Biochemist: We have an antibody Fv and its target, tubulin-specific chaperone A from Monodopsidaceae.

Target: MGSLTDQNTAGTDELLRQLKIKVGVARRLIKEAASYEKEAAAQEQKIAGMRTEGRDSYDIKKQEEVLQESYMMIPDSKSRLQAALEHLAAFLTQSRDVKEVQESDVYAEANELATQLVTADSSG

Starting Fv: VH: EVKLLESGGGLVQPGGSQKLSCAASGFTVNNAYMSWVRQAPGKGLEWIGEIKKYSSTTNYTPSLKDKFIISRDNAKNTLYLQMSKVRSEDTALYYCARRTQRALEYWGQGTTLTVSS VL: DIVMTQAAFSNPVTLGTSASISCRSSKSLLESDGVASLYWYLQKPGQSPQLLIYQGLVRASGVPDRFSSSGSGTDFTLRISRVEAEDVGVYYCAQLLEKPFTFGGGTKLEIK

In silico complex, binder last:
């Protein structure tokens, strides 16, 4: 056990570093996608309130333009997340026989994140 | 697509004033944190300040606070940098940048201000 | 003000090999959620700065996967595997944790 770890310490450290990076990237993209969805929902509520108050139609239209900007970010953020999760899943497959990766603290989180993969066209 | 185009640079005498413009397209400038960043010849990047979205509230690098005023004209979708009492060390390439949730993410090409005695 | 420190030059690199660029902040850049407010930019000759990495870890759109960043709260490294000719330029780290936002002095990447 220790001998194999010693022989590949530099290579194993690089694999662990890459795993941590891929997990960090995925975690940030999940937060980013959620943030854009929250922003859009808040803007929808703001616009609905403006309509109820009878605010000027030009002002409402400007807020609708802002809402469309938020809507455009949601698919982009989800697409980037999907790509990151695919890279993570491929890495986990390629490194599945590396004991130091399997035993790392980050491995459990990596597998949990990989379960968030969305099969293309399955929602169709 | 997001685009930023700076203009209004050129030659200015020390002690003079200048107003730089940044025309924005692809987004609503009022719904953005907008920054100015400058780069003196052969030097690095220096953040000048920003204007907060939906507000006239600004923040500046402290040493530049009394010299520069950032504003915007939402009808023209344009950001401004008003400069006063310019000195030779204000010679630089001036960028506008949009700060998103991600970063200072979108940058223009810059406009050059040259302060010459 | 948070001071961002970079060496002005990297060691010249051979095309196809790896380069590392270091950045140190005078204060921890970790936010309450553990994410660093640390950013990397590349300024190619004659061009405006281009965002490479945001929030310490995330590659910007269109940035190749040979760019990666790692670090602690004060010590950060941009790694460029398989360096290509178009990677030539000045690399800046930046912090957006506190105003005034500040940049490192830039590190010039040179090809042998």
């Amino acid at each position: 056990m220790g001998s194999l770890t010693d022989q590949n310490t530099a290579g194993t450290d690089e694999l662990l570093r890459q795993l941590k990076i891929k997990v960090g990237v995925a975690r940030r993209l999940i937060k980013e996608a959620a943030s854009y969805e929250k922003e859009a929902a808040a803007q929808e509520q703001k616009i609905a309130g403006m309509r109820t108050e009878g605010r000027d139609s030009y002002d409402i239209k400007k807020q609708e333009e802002v809402l469309q900007e938020s809507y455009m970010m949601i698919p982009d953020s989800k697409s980037r997340l999907q790509a990151a999760l695919e890279h993570l899943a491929a890495f986990l497959t390629q490194s599945r026989d590396v004991k130091e990766v399997q035993e790392s603290d980050v491995y459990a989180e990596a597998n949990e994140l990989a379960t968030q993969l969305v099969t293309a066209d399955s929602s169709g | 697509e997001v685009k930023l185009l700076e203009s209004g640079g050129g030659l200015v005498q020390p002690g003079g004033s200048q107003k730089l413009s940044c025309a924005a397209s692809g987004f609503t400038v009022n719904n953005a944190y907008m920054s100015w960043v400058r780069q003196a010849p052969g030097k690095g990047l220096e953040w000048i300040g920003e204007i907060k979205k939906y507000s006239s509230t600004t923040n500046y690098t402290p040493s530049l606070k009394d010299k520069f005023i950032i504003s915007r004209d939402n009808a023209k979708n344009t950001l401004y940098l008003q400069m006063s009492k310019v000195r030779s060390e204000d010679t630089a390439l001036y960028y506008c940048a949009r700060r998103t949730q991600r970063a200072l993410e979108y940058w223009g090409q810059g406009t050059t201000l040259t302060v010459s005695s | 003000d948070i001071v961002m420190t970079q060496a002005a030059f990297s060691n010249p690199v051979t095309l196809g090999t790896s380069a590392s660029i270091s950045c140190r902040s005078s204060k921890s850049l970790l936010e309450s959620d553990g994410v660093a407010s640390l950013y990397w930019y590349l300024q190619k000759p004659g061009q405006s700065p281009q965002l490479l990495i945001y929030q310490g870890l995330v590659r910007a759109s269109g940035v190749p996967d040979r760019f990666s960043s790692s670090g602690s709260g004060t010590d950060f490294t941009l790694r460029i595997s398989r360096v290509e000719a178009e990677d030539v330029g000045v690399y800046y780290c930046a912090q957006l944790l506190e105003k005034p936002f500040t940049f490192g002095g830039g590190t010039k990447l040179e090809i042998k």

How does it sit?

Structural biologist: It has no reliable placement on the target. All structures and binding effects here are computed, not measured. Numbering runs sequentially along each chain, and each trial is compared with the parent sequence, the best so far.

Biochemist: The first trial pairs heavy-chain R102M in CDR-H3 with light-chain V58I in CDR-L2. Neither position has known contacts.

Structural biologist: The pair is predicted to be deleterious. Placement stays uncertain, so contacts offer no explanation.

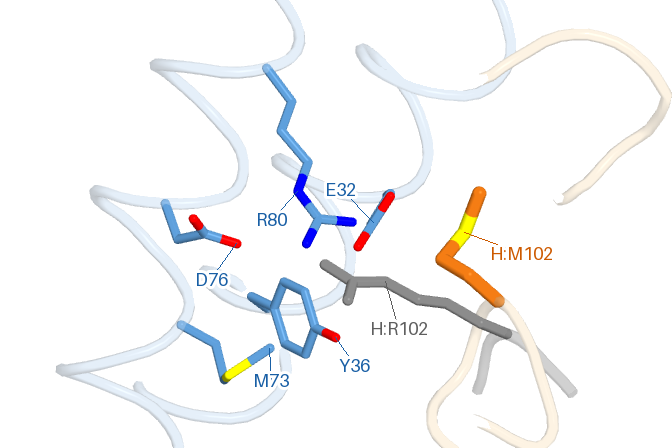
Heavy-chain R102M with target E32, Y36 and R80, showing the old side chain gray, the new orange and target residues blue. The close-ups each come from a single predicted structure, whose polar contacts are dashed; the discussion ignores those that don't recur across predictions.

Biochemist: What about light-chain Y54G and Q55K, where the framework meets CDR-L2?

Structural biologist: These replacements are also predicted to be deleterious, again without a dependable pose.

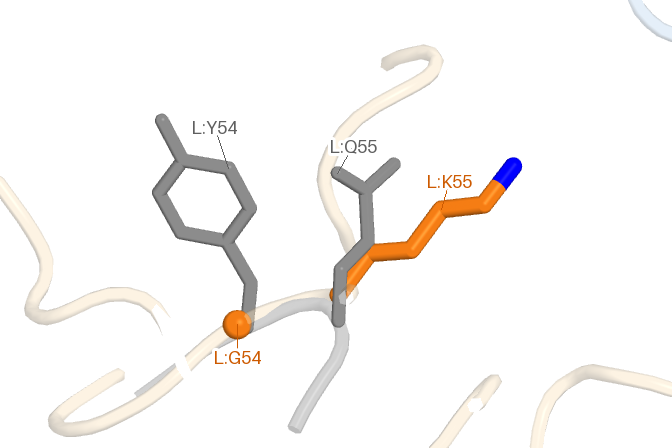
Light-chain Y54G and Q55K, with the old binder overlaid on the new pose and no target residue near enough to draw.

Biochemist: And heavy-chain G26F in CDR-H1 and Y54G in CDR-H2, plus light-chain V58M?

Structural biologist: The set is predicted to be beneficial and becomes the parent sequence. A pose emerges: heavy-chain F26 lies against target E65, light-chain M58 meets target V25 and L29, and heavy-chain G54 makes no consistent contact. Flexible, nonpolar methionine plausibly suits that hydrophobic patch, though the three share the credit.

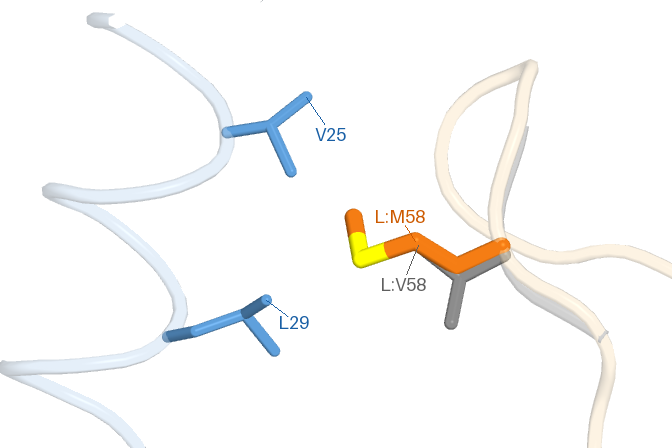
Light-chain V58M with target V25 and L29, the old binder overlaid on the new pose.

Biochemist: Next come light-chain V35L and L57V. V35, in CDR-L1, rests on target G24, V25 and R28, while L57 grazes target I21 and V25.

Structural biologist: Together they are predicted to be strongly beneficial, and both are kept. L35 covers target I21, G24 and V25, and V57 settles against I21. Light-chain Y54 gains hydrogen bonds to target E32 and R80, although light-chain E31 loses its salt bridge to target R28. A closer fit around that isoleucine may underlie the gain.

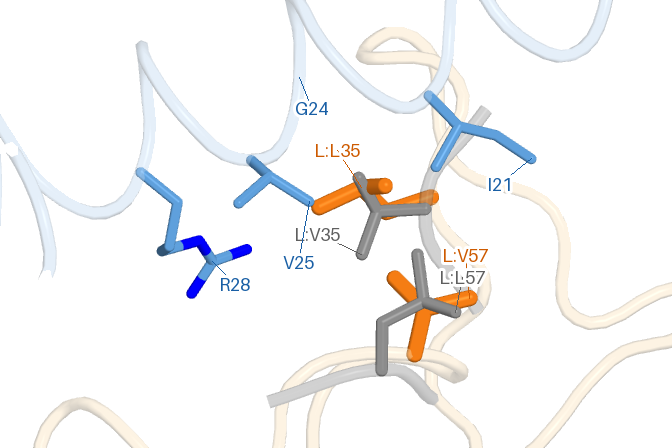
Light-chain V35L and L57V with target I21, G24, V25 and R28.

Biochemist: Take heavy-chain F26Y with light-chain Y54R and R59S. F26 touches target E65, Y54 bonds to target E32 and R80, and R59's backbone bonds to that R80.

Structural biologist: The combination is predicted to be strongly deleterious, leaving no trustworthy pose. Losing the tyrosine's bonds may contribute, but the replacements cannot be separated.

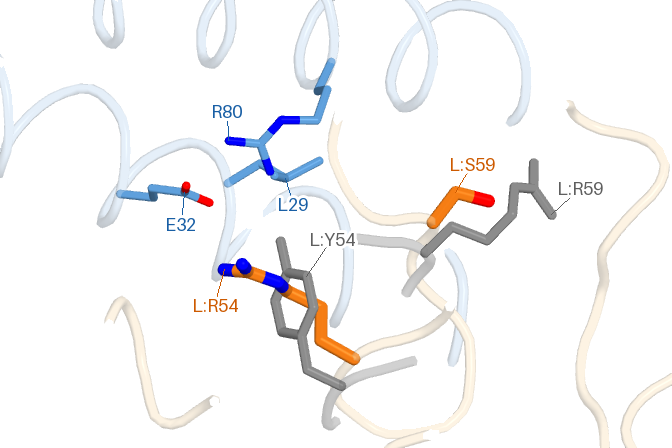
Light-chain Y54R and R59S with target L29, E32 and R80.

Biochemist: How about heavy-chain F26G and Q101W with light-chain M58V? Q101, in CDR-H3, hydrogen-bonds with target R28 and E32; M58 contacts target V25, R28 and L29; F26 contacts target E65.

Structural biologist: This trial too is predicted to be strongly deleterious, with placement uncertain. It undoes two replacements that accompanied the pose's appearance, which may matter.

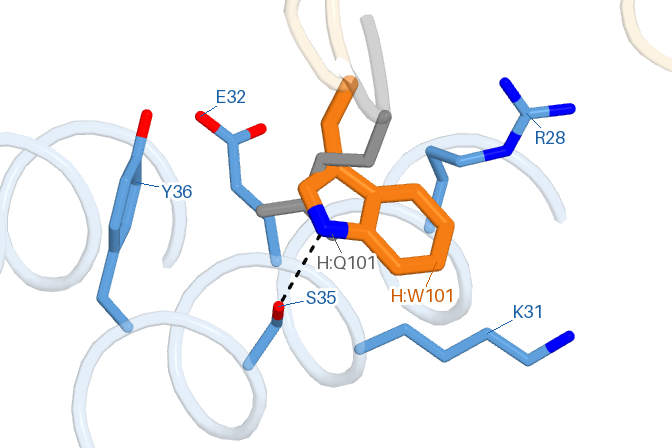
Heavy-chain Q101W with target R28, E32 and S35.

Biochemist: Suppose light-chain Y54R comes with heavy-chain R98N, at a CDR-H3 residue that only brushes target E39?

Structural biologist: They are predicted to be severely deleterious, and no convincing pose remains. Arginine might complement target E32, but would also bring positive charge near target R80.

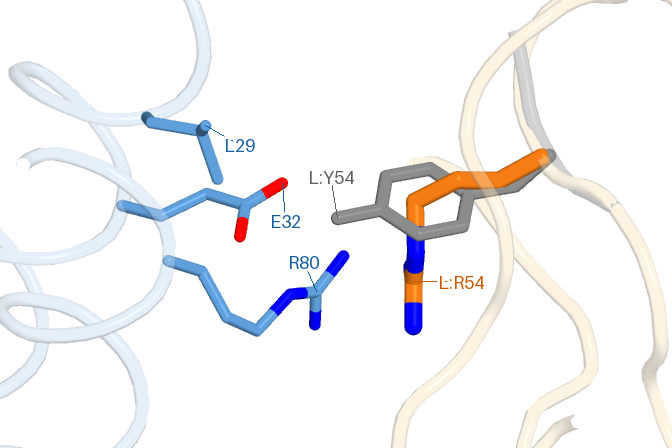
Light-chain Y54R with target L29, E32 and R80, the variant overlaid on the earlier pose.

Biochemist: And light-chain Y54W with heavy-chain R98V and Q101D, at those same contacts?

Structural biologist: Again the outcome is predicted to be strongly deleterious, without a reliable pose. Tryptophan lacks tyrosine's hydroxyl, and aspartate could repel target E32; either might contribute.

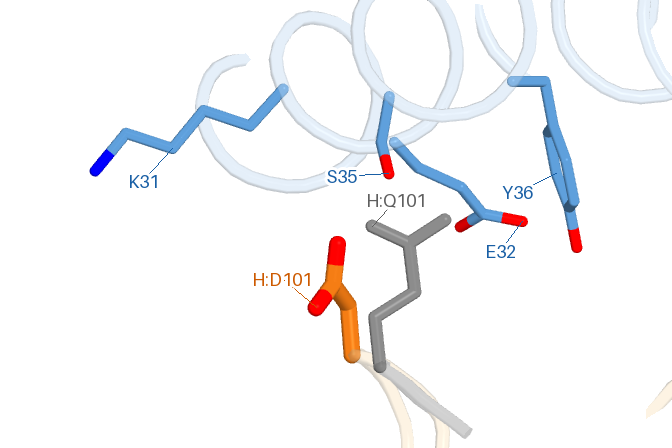
Heavy-chain Q101D with target K31, E32, S35 and Y36.

Biochemist: Light-chain G34, in CDR-L1, just skims target I21. What does G34Y do?

Structural biologist: It is predicted to be beneficial and joins the parent sequence. Y34 packs against target K20, V23 and V106 and hydrogen-bonds to target E109. The ring probably covers surface that glycine leaves bare, with its hydroxyl reaching a polar partner.

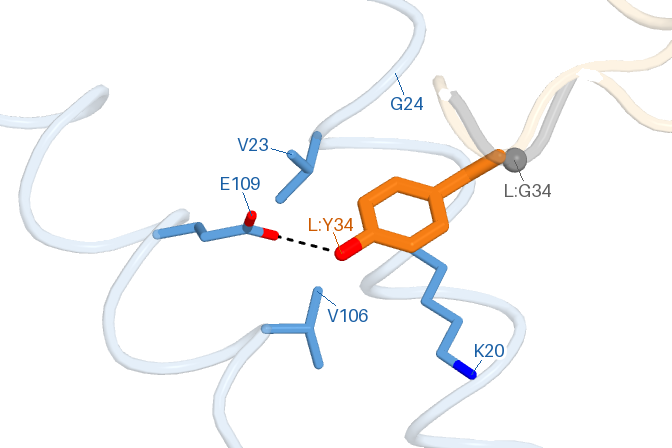
Light-chain G34Y with target K20, V23, V106 and E109.

Biochemist: Now light-chain Y34T alters that contact, alongside heavy-chain F26I, next to target E65, and heavy-chain R102L. R102 forms a salt bridge with target E32, though it lies near the like-charged target R80.

Structural biologist: The trio is predicted to be strongly deleterious. The pose changes: T34 and L102 make only glancing contacts, and I26 has no stable partner. Losing two rings and a salt bridge could all count.

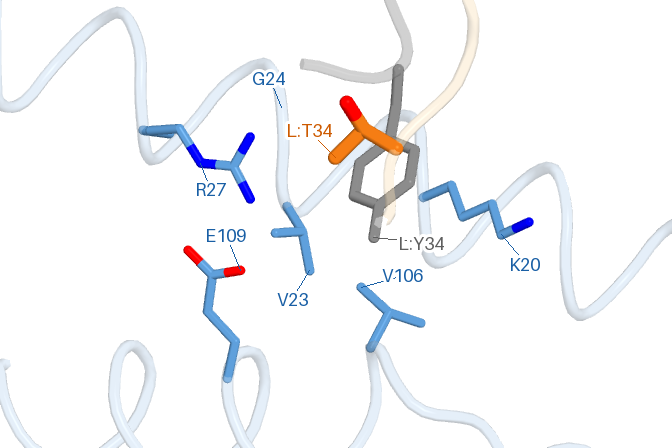
Light-chain Y34T with target K20, V23, G24 and R27.

Biochemist: What if both light-chain tyrosines, which bond to target E109, E32 and R80, become charged, with Y34E and Y54R?

Structural biologist: That pair is predicted to be highly deleterious. E34 retains only target K20. R54 forms a salt bridge with target E32 but loses the R80 bond. Charge seems a poor substitute for the tyrosines' combined packing and hydrogen bonding.

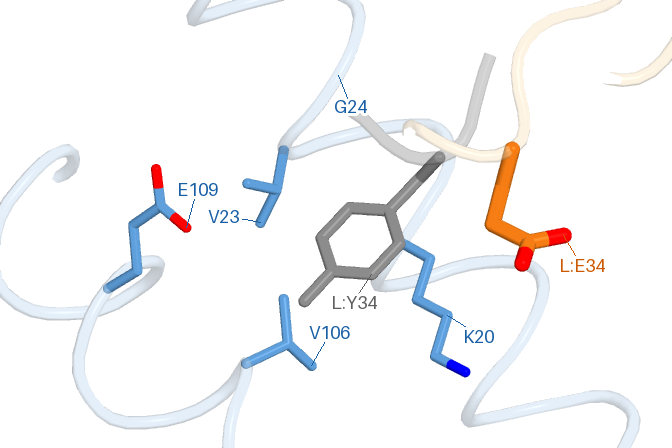
Light-chain Y34E with target K20, V23, V106 and E109.

Biochemist: Consider heavy-chain R102Y, at the salt bridge to target E32, with light-chain V57W, beside target I21.

Structural biologist: These are predicted to be deleterious. Y102 lies against target R28 and E32 without the charge pairing. W57 still reaches target I21, but light-chain L35 no longer does, so bulk may disturb the fit.

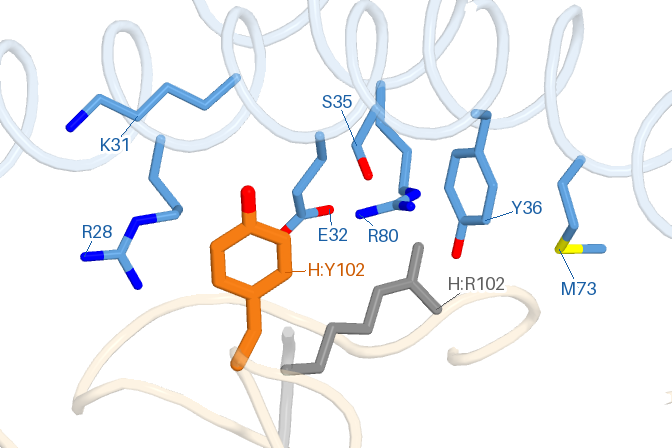
Heavy-chain R102Y with target R28, E32, Y36 and R80.

Biochemist: Light-chain D33, in CDR-L1, forms a salt bridge with target R28. How does D33Y fare?

Structural biologist: Alone, it is predicted to be strongly deleterious. Y33 finds no lasting partner and the pose shifts, separating light-chain L35 from target I21 and light-chain S61 from target D76. The salt bridge probably helps position the loop.

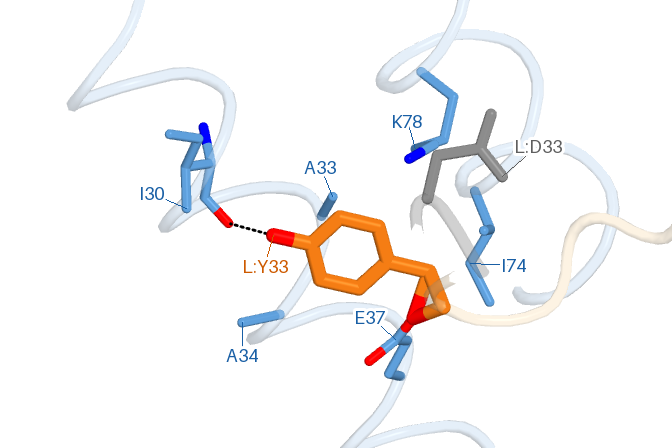
Light-chain D33Y with target I30, A33, A34 and E37, the old binder overlaid on the new pose.

Biochemist: And light-chain L35P, where leucine spans target I21, G24 and V25?

Structural biologist: Proline is predicted to be strongly deleterious. It touches only target G24, while light-chain Y34 trades target V23 and V106 for I21. Its short, rigid ring likely loses reach and reshapes the loop.

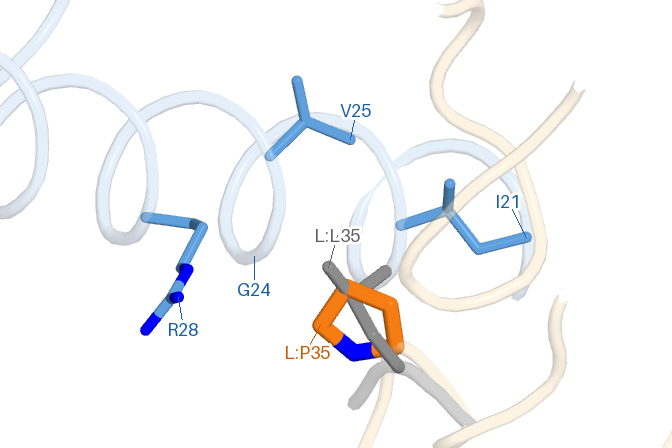
Light-chain L35P with target I21, G24, V25 and R28.

Biochemist: What about light-chain S61P in CDR-L2? The serine hydrogen-bonds to target D76.

Structural biologist: This replacement is predicted to be neutral, so the parent sequence stays. P61 leans on target R80, and heavy-chain R102 gains a hydrogen bond to target Y36, perhaps offsetting the lost bond.

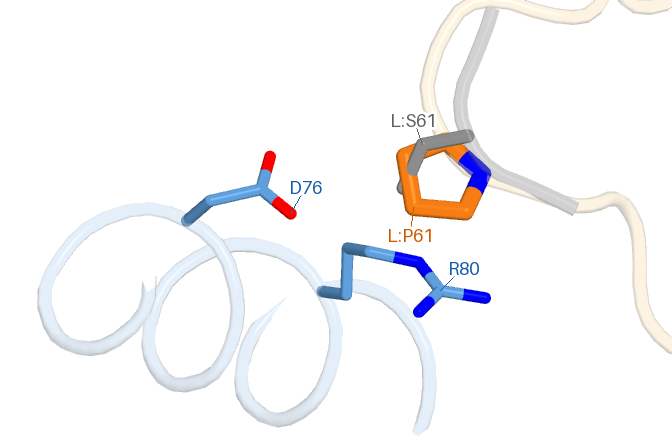
Light-chain S61P with target D76 and R80.

Biochemist: Take heavy-chain F26G and Q101W, whose present residues touch target E65 and E32 respectively, with light-chain Y34G, at the contact around target V23.

Structural biologist: The set is predicted to be strongly deleterious. W101 packs against and hydrogen-bonds to target S35, but both glycines make only faint contact. The tryptophan apparently cannot make up for two missing rings.

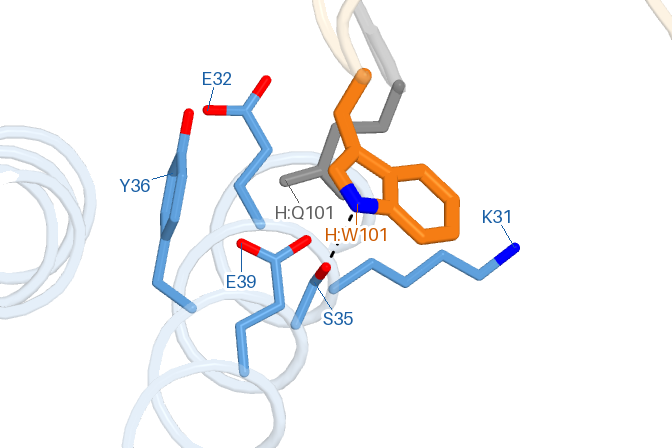
Heavy-chain Q101W with target E32, S35 and Y36.

Biochemist: Which design is best overall?

Structural biologist: The one carrying heavy-chain G26F and Y54G with light-chain G34Y, V35L, L57V and V58M. It has a confident modelled interface and is predicted to bind far better than the start.

Final Fv: VH: EVKLLESGGGLVQPGGSQKLSCAASFFTVNNAYMSWVRQAPGKGLEWIGEIKKGSSTTNYTPSLKDKFIISRDNAKNTLYLQMSKVRSEDTALYYCARRTQRALEYWGQGTTLTVSS VL: DIVMTQAAFSNPVTLGTSASISCRSSKSLLESDYLASLYWYLQKPGQSPQLLIYQGVMRASGVPDRFSSSGSGTDFTLRISRVEAEDVGVYYCAQLLEKPFTFGGGTKLEIK

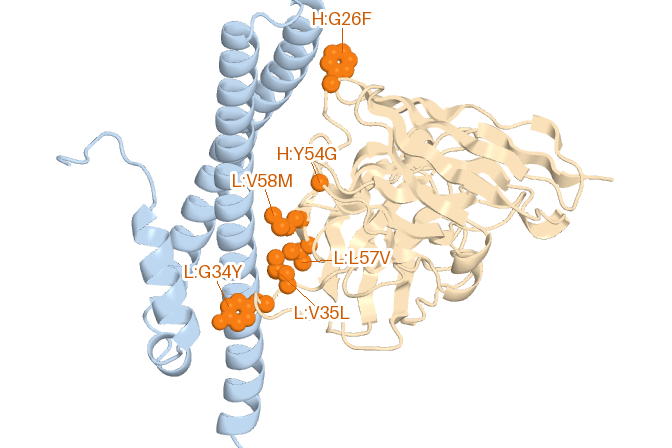
The final complex, with the target pale blue, the binder pale orange and changed side chains as orange spheres.

Biochemist: So what does this target want?

Structural biologist: The predictions favor an interface carried mainly by the light chain. Nonpolar light-chain L35, V57 and M58 cover the helical patch of target I21, G24, V25 and L29. Light-chain Y34 supplies a ring for target V23 and V106 and a hydrogen bond to E109, while light-chain Y54 links target E32 and R80. Opposite charges pair light-chain D33 with target R28 and heavy-chain R102 with target E32, and heavy-chain F26 adds packing at target E65.

Light-chain 61 tolerates serine or proline. The clearest things to avoid are tyrosine in place of light-chain D33 and proline at light-chain 35. The predictions also disfavor replacing either light-chain tyrosine, removing heavy-chain R102's charge, or putting tryptophan at light-chain 57 or heavy-chain 101, though that evidence comes mostly from combined replacements.